Minibinder mutations against a bacterial acyltransferase

A tryptophan, the only one in the target sequence, sat in a loop at the binding site, near short strands rich in isoleucine, valine and leucine. The target was a bacterial acyltransferase, possibly a single domain of it, and the binder was a 94-residue miniprotein.

Target sequence: MKCATGGGRRAGKDVYKTIHIKEKCWIGAEVLILPGVTIGKGCVVAAGAIVTTDVEENTMVAGVPARIIKRLPVL

Starting binder: SDPRLERVREEYVRAGLSPAAAREVVRIARRGGLEPKSVQRIRSDDQLGLLFVFRDLRMPPDETVGIQFPASEVSDEAVLRAVRRLIRVLRAMQ

Folding the sequences together gives this model.
């Protein structure tokens, strides 16, 4: 995996809420990513978006909270 | 002086913040209930991104939140604005 993950994990707990950004994404400036969110492969996230839930691969999202703008071609 | 926080401030400076802004980010984040953790480099397609990672002190220690910038768009003002915004967003979600 080429994406970095943040945060720590508590010992002895099975619940882990880290941020995952998959490959081939384009993410604009000042994007806020809330706990446990995965941004799937090939996504576009507009500047200033607040990503509160997972973003399915090959999807463009924007806004506060981020909403699907359109699906992107799989190449 | 906390060695963990000194390392995070050094990461902020390496990411492009002035030393003064790095200190201010830490101060504002902690007053707002966020523990600074790291700056992570994310190579995604043709973009180098920087993910500023915090722990939300109101959540279990395993929960993190982030602010992402393209590396070329990091600045003192932008990061400070984003941190203040993150604090407001998290408070509104109570």
């Amino acid at each position: 995996m080429k994406c970095a993950t943040g945060g720590g994990r508590r010992a002895g707990k099975d619940v882990y809420k880290t941020i995952h950004i998959k490959e081939k994404c384009w993410i604009g400036a000042e994007v806020l990513i809330l706990p446990g969110v995965t941004i799937g492969k090939g996504c576009v996230v507009a500047a200033g978006a607040i990503v509160t839930t997972d973003v399915e691969e090959n999807t463009m999202v924007a806004g506060v909270p981020a909403r699907i703008i359109k699906r992107l071609p799989v190449l | 002086s906390d060695p963990r926080l000194e390392r995070v401030r050094e990461e902020y400076v390496r990411a492009g913040l002035s030393p003064a802004a790095a200190r201010e980010v830490v101060r504002i984040a902690r007053r707002g209930g966020l523990e600074p953790k790291s700056v992570q480099r994310i190579r995604s397609d043709d973009q180098l991104g920087l993910l500023f990672v915090f722990r939300d002190l109101r959540m279990p220690p395993d929960e993190t939140v982030g602010i992402q910038f393209p590396a070329s768009e990091v600045s003192d003002e932008a990061v400070l604005r984003a941190v203040r915004r993150l604090i407001r967003v998290l408070r509104a979600m109570q």

All structures here were modeled, so every effect on binding is a prediction rather than a measurement. A script chose the mutations, applying each set to the best design so far, the incumbent. Mutations always refer to the binder.

At the start, the binder's third strand ran along target residues E30 to I33, while its third helix lay against target E30, L32, L34 and I50.

Round 1. F69D/L86M changed F69, which rested against target A29 and E30 from the third strand, and L86, which met target L32 from the third helix. After these mutations, the binder was predicted to bind far more loosely and was dropped. The model could not place it reliably. An aspartate beside target E30 may have brought repulsion in place of nonpolar contact, though the two effects could not be separated.

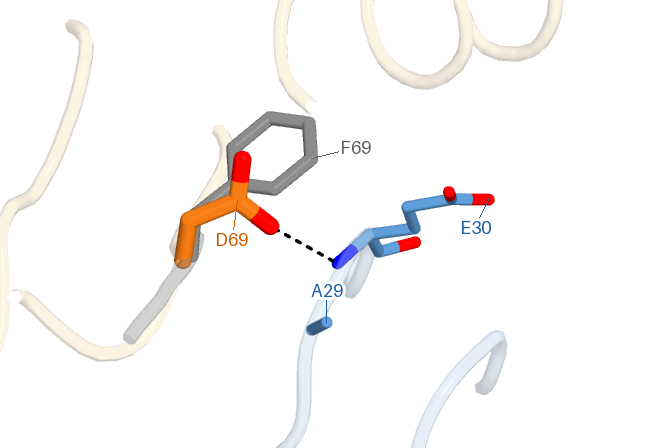
F69D near target A29 and E30, with the old side chain gray, the new one orange and target residues blue. In every panel, a dashed line is a polar contact in that particular model; some don't hold up in repeat predictions, and the text doesn't count them.

Round 2. D62G removed a loop side chain from a residue that only grazed target V15, Y16 and K17. On a quick pass, the mutation seemed to help predicted binding, and it entered the incumbent. G62 brushed target Y16, K17 and T18, which did little to explain the gain. Glycine allows backbone angles that other residues resist, so it may have eased the loop leading into the third strand.

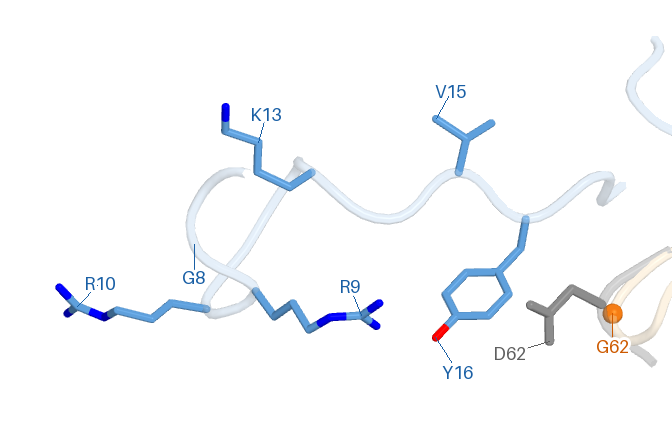
D62G with target R9, R10, K13, V15 and Y16.

Round 3. T64V/E73Q altered two loop residues: T64, hydrogen-bonded to the backbone of target K17, and E73, which touched target A29. The sequence containing both bound more tightly in the model and became the incumbent. V64 gave up the hydrogen bonding and leaned on target I19, while Q73 stayed against A29. Valine offers threonine's shape with a methyl replacing the hydroxyl, a plausible match for isoleucine. Removing a negative charge not far from target E30 could also have contributed.

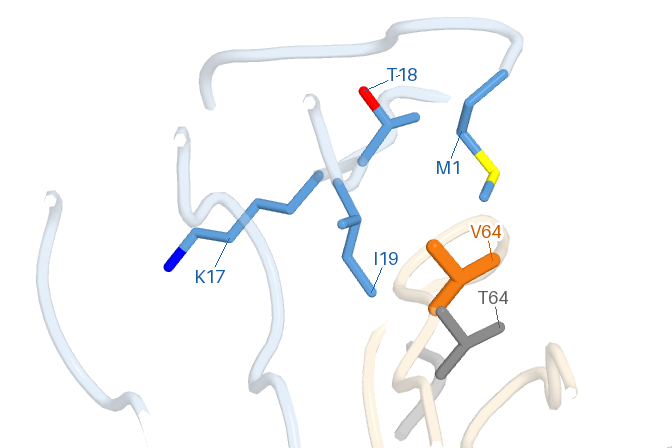
T64V with target K17, T18 and I19.

Round 4. Q68L replaced a third-strand glutamine that lay against target I27 and made backbone hydrogen bonds with target E30 and V31. By the model's reckoning, the variant was a much weaker binder than the incumbent, and it was discarded. No dependable bound arrangement emerged, leaving no contacts to interpret. Leucine's forked end may have fitted poorly here despite the nonpolar surroundings.

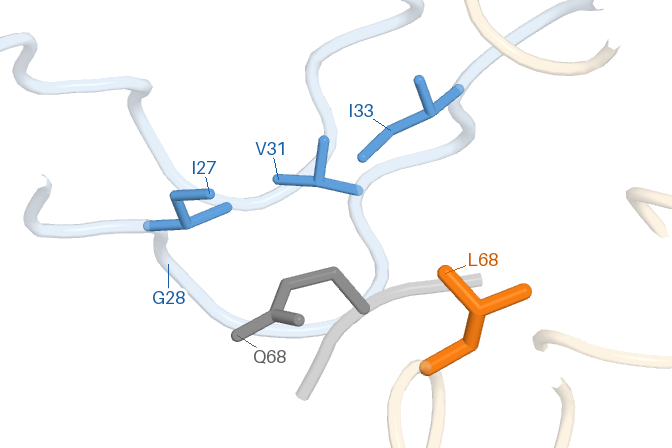
Q68L laid onto the earlier design's pose, with target I27, G28, V31 and I33.

Round 5. Q40I changed a first-strand residue with no consistent target contact. Predicted binding stayed put, as did the incumbent. I40 only skimmed target A4, so the added hydrophobic surface apparently found little to cover.

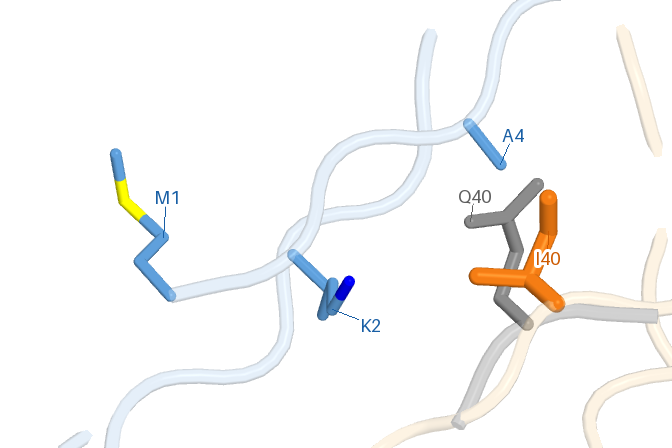
Q40I with target M1, K2 and A4.

Round 6. F69L shortened the side chain lying over target A29 and E30. The variant was predicted to bind far worse and was not kept. L69 reached E30 but no longer A29. Binder Q73 also left A29 and binder S44 left target K24, although binder E63 gained a salt bridge to target K17. This single mutation suggested that the flat phenyl ring covered the A29 turn in a way leucine could not.

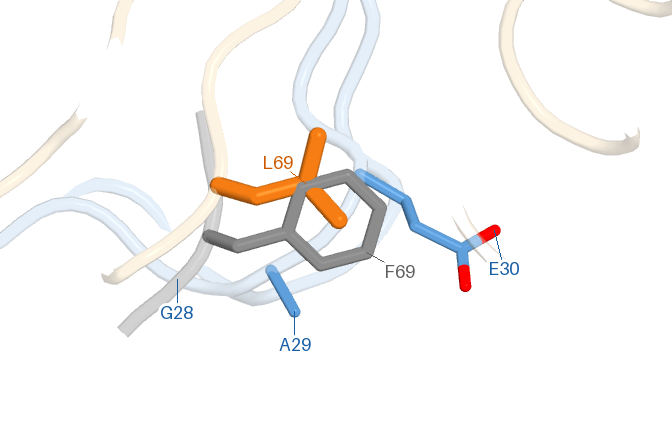
F69L with target G28, A29 and E30.

Round 7. G66V/F69Y enlarged two third-strand residues: G66, backbone-bonded to target I33, and F69, against target A29 and E30. After the pair went in, modeled binding was much looser, and the incumbent stood. V66 lost the I33 bond and barely reached target V31 and L32. Y69 kept its partners, but binder P70 and Q73 came away from target G28 and A29, respectively, while binder P61 met target Y16. Either addition of bulk could have unseated the strand.

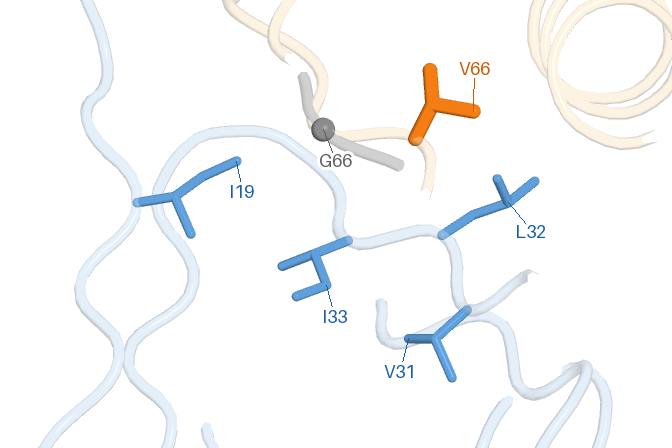
G66V with target I19, V31, L32 and I33.

Round 8. L51H replaced a second-strand leucine in faint contact with target I19 and I33. At first pass, it seemed to hurt predicted binding badly, and it was rejected. H51 lay against I19, so closer contact was no guarantee of benefit. Polar ring nitrogens may have been costly to bury among isoleucines, or the leucine may have supported the binder's own fold.

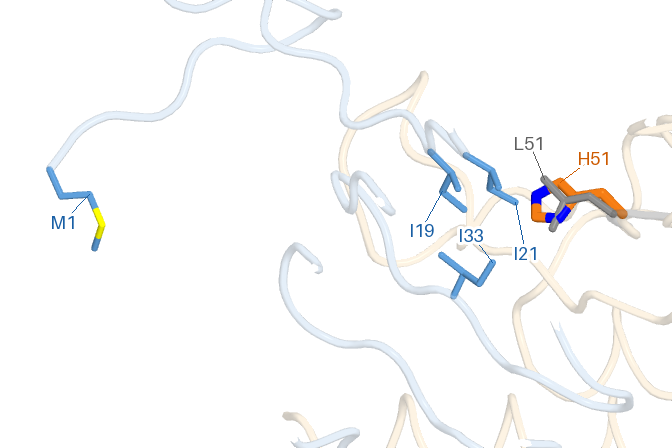
L51H with target I19, I21 and I33.

Round 9. V64F/L86Y put aromatic rings in place of V64, which touched target I19, and L86, which touched target L32. The sequence containing them bound more loosely in the model and was set aside. The binder shifted: F64 met target Y16 and hydrogen-bonded through its backbone to T18, while Y86 contacted target E30, L32 and I50 and bonded to the E30 backbone. Binder R85 lost its own bond to that backbone, and binder I67 moved from L32 to E30. One or both rings were probably too large for the original fit.

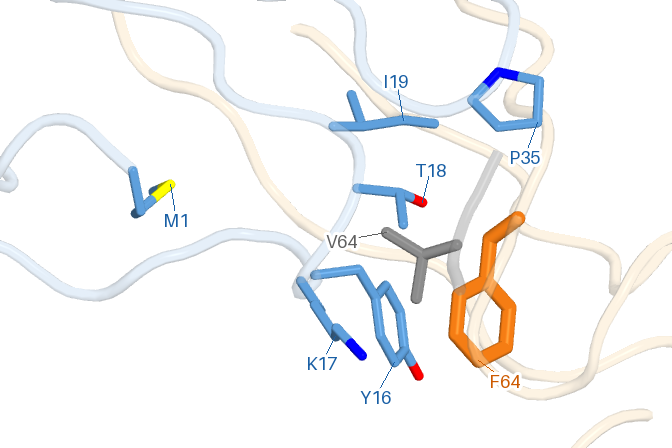
V64F with target Y16, K17, T18, I19 and P35.

Round 10. Q47E/L90V changed loop residue Q47, which rested on the target's tryptophan, W26, and helix residue L90, which grazed target L34. The model rated the variant about as good a binder as the incumbent, which remained. E47 only brushed W26, V90 had no lasting contact, and binder S44 lost its hold on target K24 and C25. These contacts appeared to be peripheral.

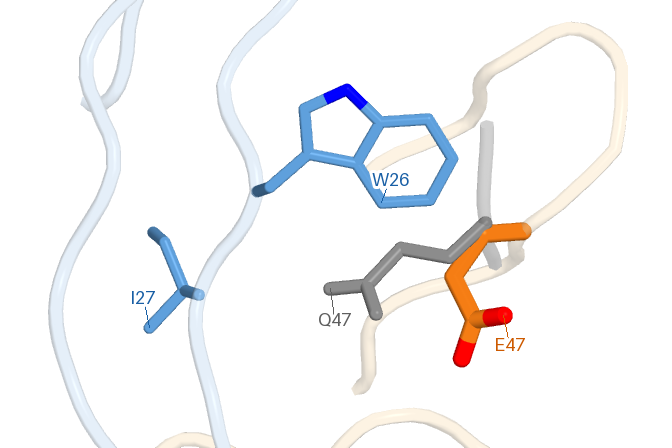
Q47E with target W26 and I27.

Round 11. A78P/L86Q altered the third helix at A78, just within reach of target E30, and L86, against target L32. Computed binding went down sharply, and neither mutation was retained. Both new residues kept the same partners, and binder D45 gained contact with target K24. Proline may have strained the helix, or glutamine's polar amide may have been a poor neighbor for L32.

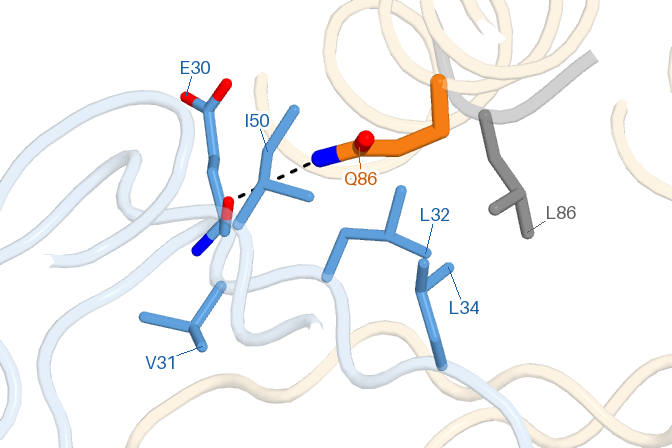
L86Q with target E30, V31, L32, L34 and I50.

Round 12. D45S/P61S put serines at two loop positions, where D45 had skimmed target K24 and P61 had touched target D14. The variant was predicted to bind about as well, leaving the incumbent unchanged. S45 settled against K24 and made a backbone hydrogen bond with target C25, while binder S44 lost its K24 contact. S61 only grazed target V15. Gains and losses at the rim may have cancelled.

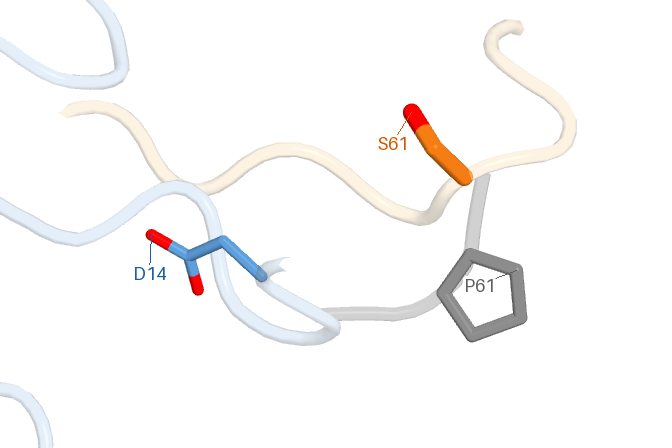
P61S with target D14.

Round 13. G66V/A78S changed G66, backbone-bonded to target I33, and A78, lightly touching target E30. After these mutations, the binder was expected to bind more loosely and was not carried forward. V66 kept the I33 bond this time and reached target I19, and S78 still grazed E30. Binder V64 gained target Y16, but binder R85 lost target L32. Both variants containing G66V had fallen behind, suggesting little room for a side chain there, although it was never tested alone.

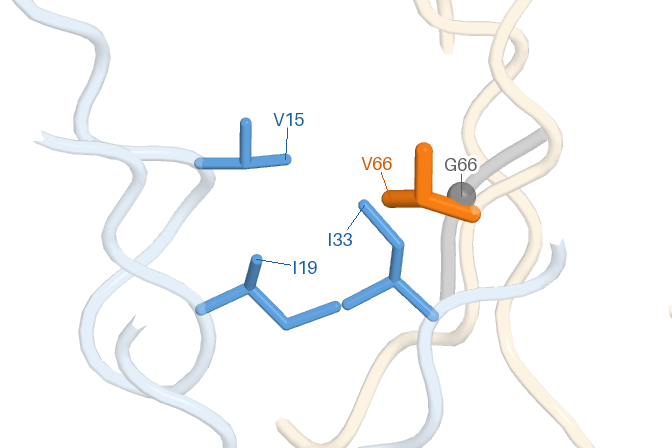
G66V with target V15, I19 and I33.

Round 14. Q68Y replaced the glutamine that lay against target I27 and paired through its backbone with target E30 and V31. A quick pass suggested that it helped predicted binding, and it joined the incumbent. Y68 preserved those interactions and also reached target I21, while binder S44 lost contact with target K24. The long, flat side chain probably bridged the two isoleucines. Given the result with leucine, shape and reach seemed to matter more than hydrophobicity alone.

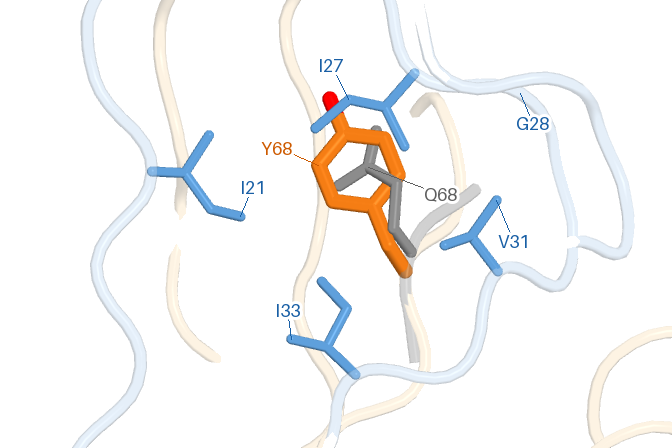
Q68Y with target I21, I27, G28, V31 and I33.

Round 15. A82S added a hydroxyl to a third-helix residue that brushed target E30 and L32. The sequence containing it bound with about the same modeled tightness and was not adopted. S82 hydrogen-bonded to E30, perhaps gaining no more than it cost to displace water from both groups.

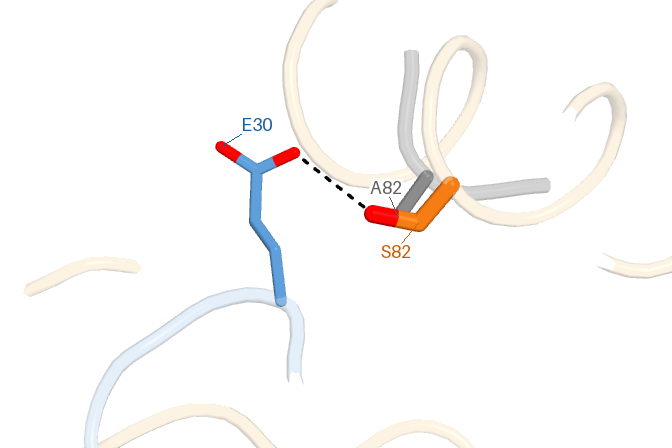
A82S with target E30.

Round 16. E63M/Y68R changed loop residue E63, against target K17 and P35, and Y68, across target I21 and I27. By the model's reckoning, this was a far weaker binder than the incumbent, which stayed. M63 kept both partners. R68 retained the strand pairing and I27 contact and bonded to the I27 backbone, but lost I21. A charged group in that nonpolar patch was a plausible cause, as was removing the negative charge near K17.

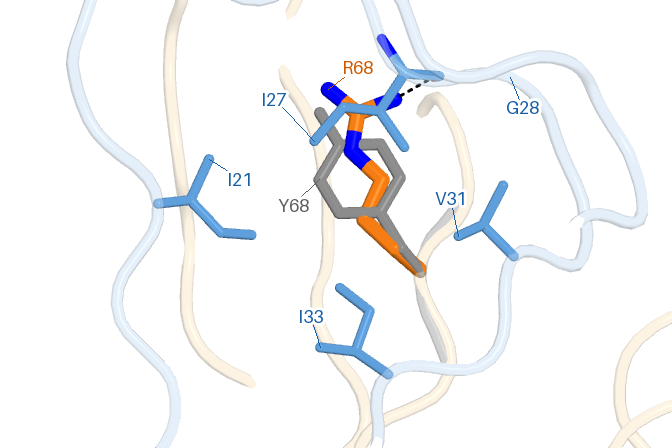
Y68R with target I21, I27, G28, V31 and I33.

Round 17. M59Q replaced a loop methionine resting against target P35. Predicted binding held roughly level, and the incumbent kept its methionine. Q59 made no persistent target contact, implying that the original one contributed little.

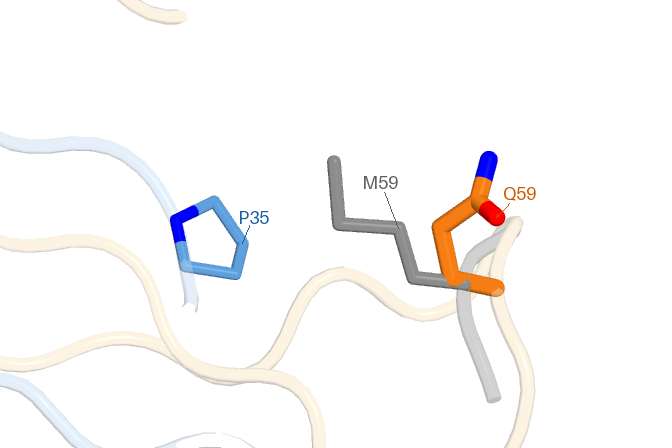
M59Q with target P35.

Round 18. V65R/L90F changed V65, which met target L34 and P35 from the third strand, and L90, which grazed L34. The variant bound much worse in the model and was discarded. R65 touched only P35, F90 found no steady partner, and binder V89 lost target L32. Arginine may have disrupted the nonpolar cover over L34, or the larger ring may have nudged the helix.

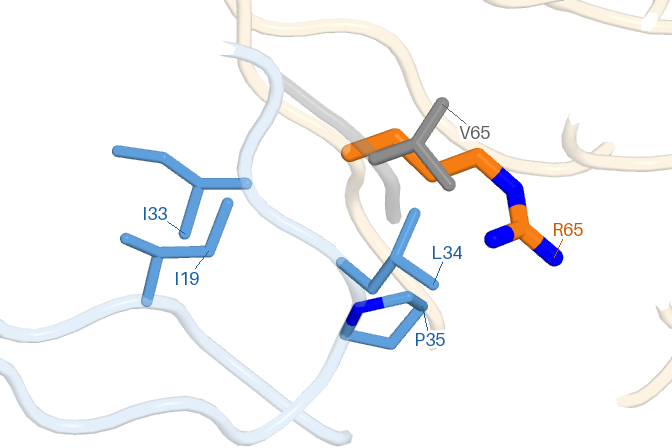
V65R with target I19, I33, L34 and P35.

Round 19. V64I added one carbon to the loop valine against target I19. After this mutation, predicted binding was far looser, and the valine stayed. The model found no trustworthy placement, so contacts could not explain the drop. Together with round 9, it hinted at a tight size limit.

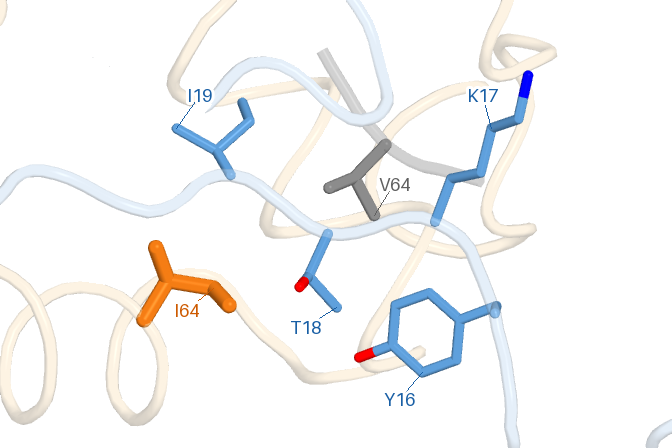
V64I laid onto the earlier design's pose, with target Y16, K17, T18 and I19.

The best design overall came from round 14 and carried D62G/T64V/Q68Y/E73Q. It was predicted to bind far better than the start, with a confidently modeled interface.

Final binder: SDPRLERVREEYVRAGLSPAAAREVVRIARRGGLEPKSVQRIRSDDQLGLLFVFRDLRMPPGEVVGIYFPASQVSDEAVLRAVRRLIRVLRAMQ

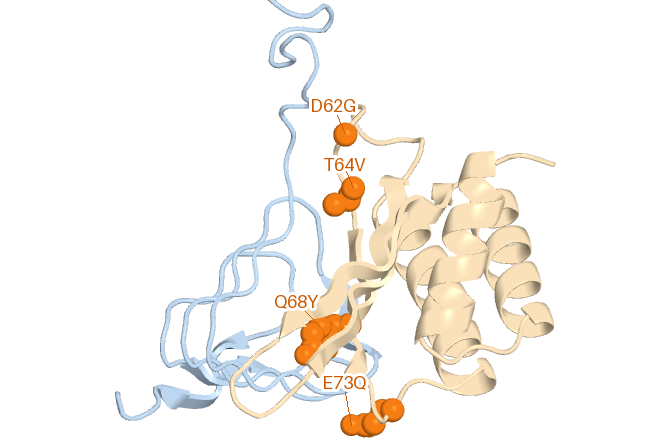
The final complex, with the target pale blue, the binder pale orange and side chains that differ from the start as orange spheres.

For this target, the predictions favored a binder strand paired with the backbone of target E30, V31 and I33, carrying closely fitted side chains. On the binder, that meant tyrosine at 68 across target I21 and I27, phenylalanine at 69 over target A29 and E30, and probably glycine at 66. The approaching loop did best with glycine at 62 and valine at 64, the valine sharing target I19 with binder L51. Glutamine at 73 came with that valine and was never assessed separately.

The favored designs also kept nonpolar V65, I67, L86, V89 and M93 over the patch formed by target L32, L34 and I50. Binder R81 made a salt bridge to target E30, and binder R85 bonded to the target backbone, though neither was mutated. Changes at binder positions 40, 45, 47, 59, 61 and 82 made little predicted difference. The predictions argued against leucine at 68 or 69, histidine at 51 and extra bulk at 64. Less certainly, because the mutations came in pairs, they disfavored valine at 66, arginine at 65 or 68, and replacing the leucine at 86.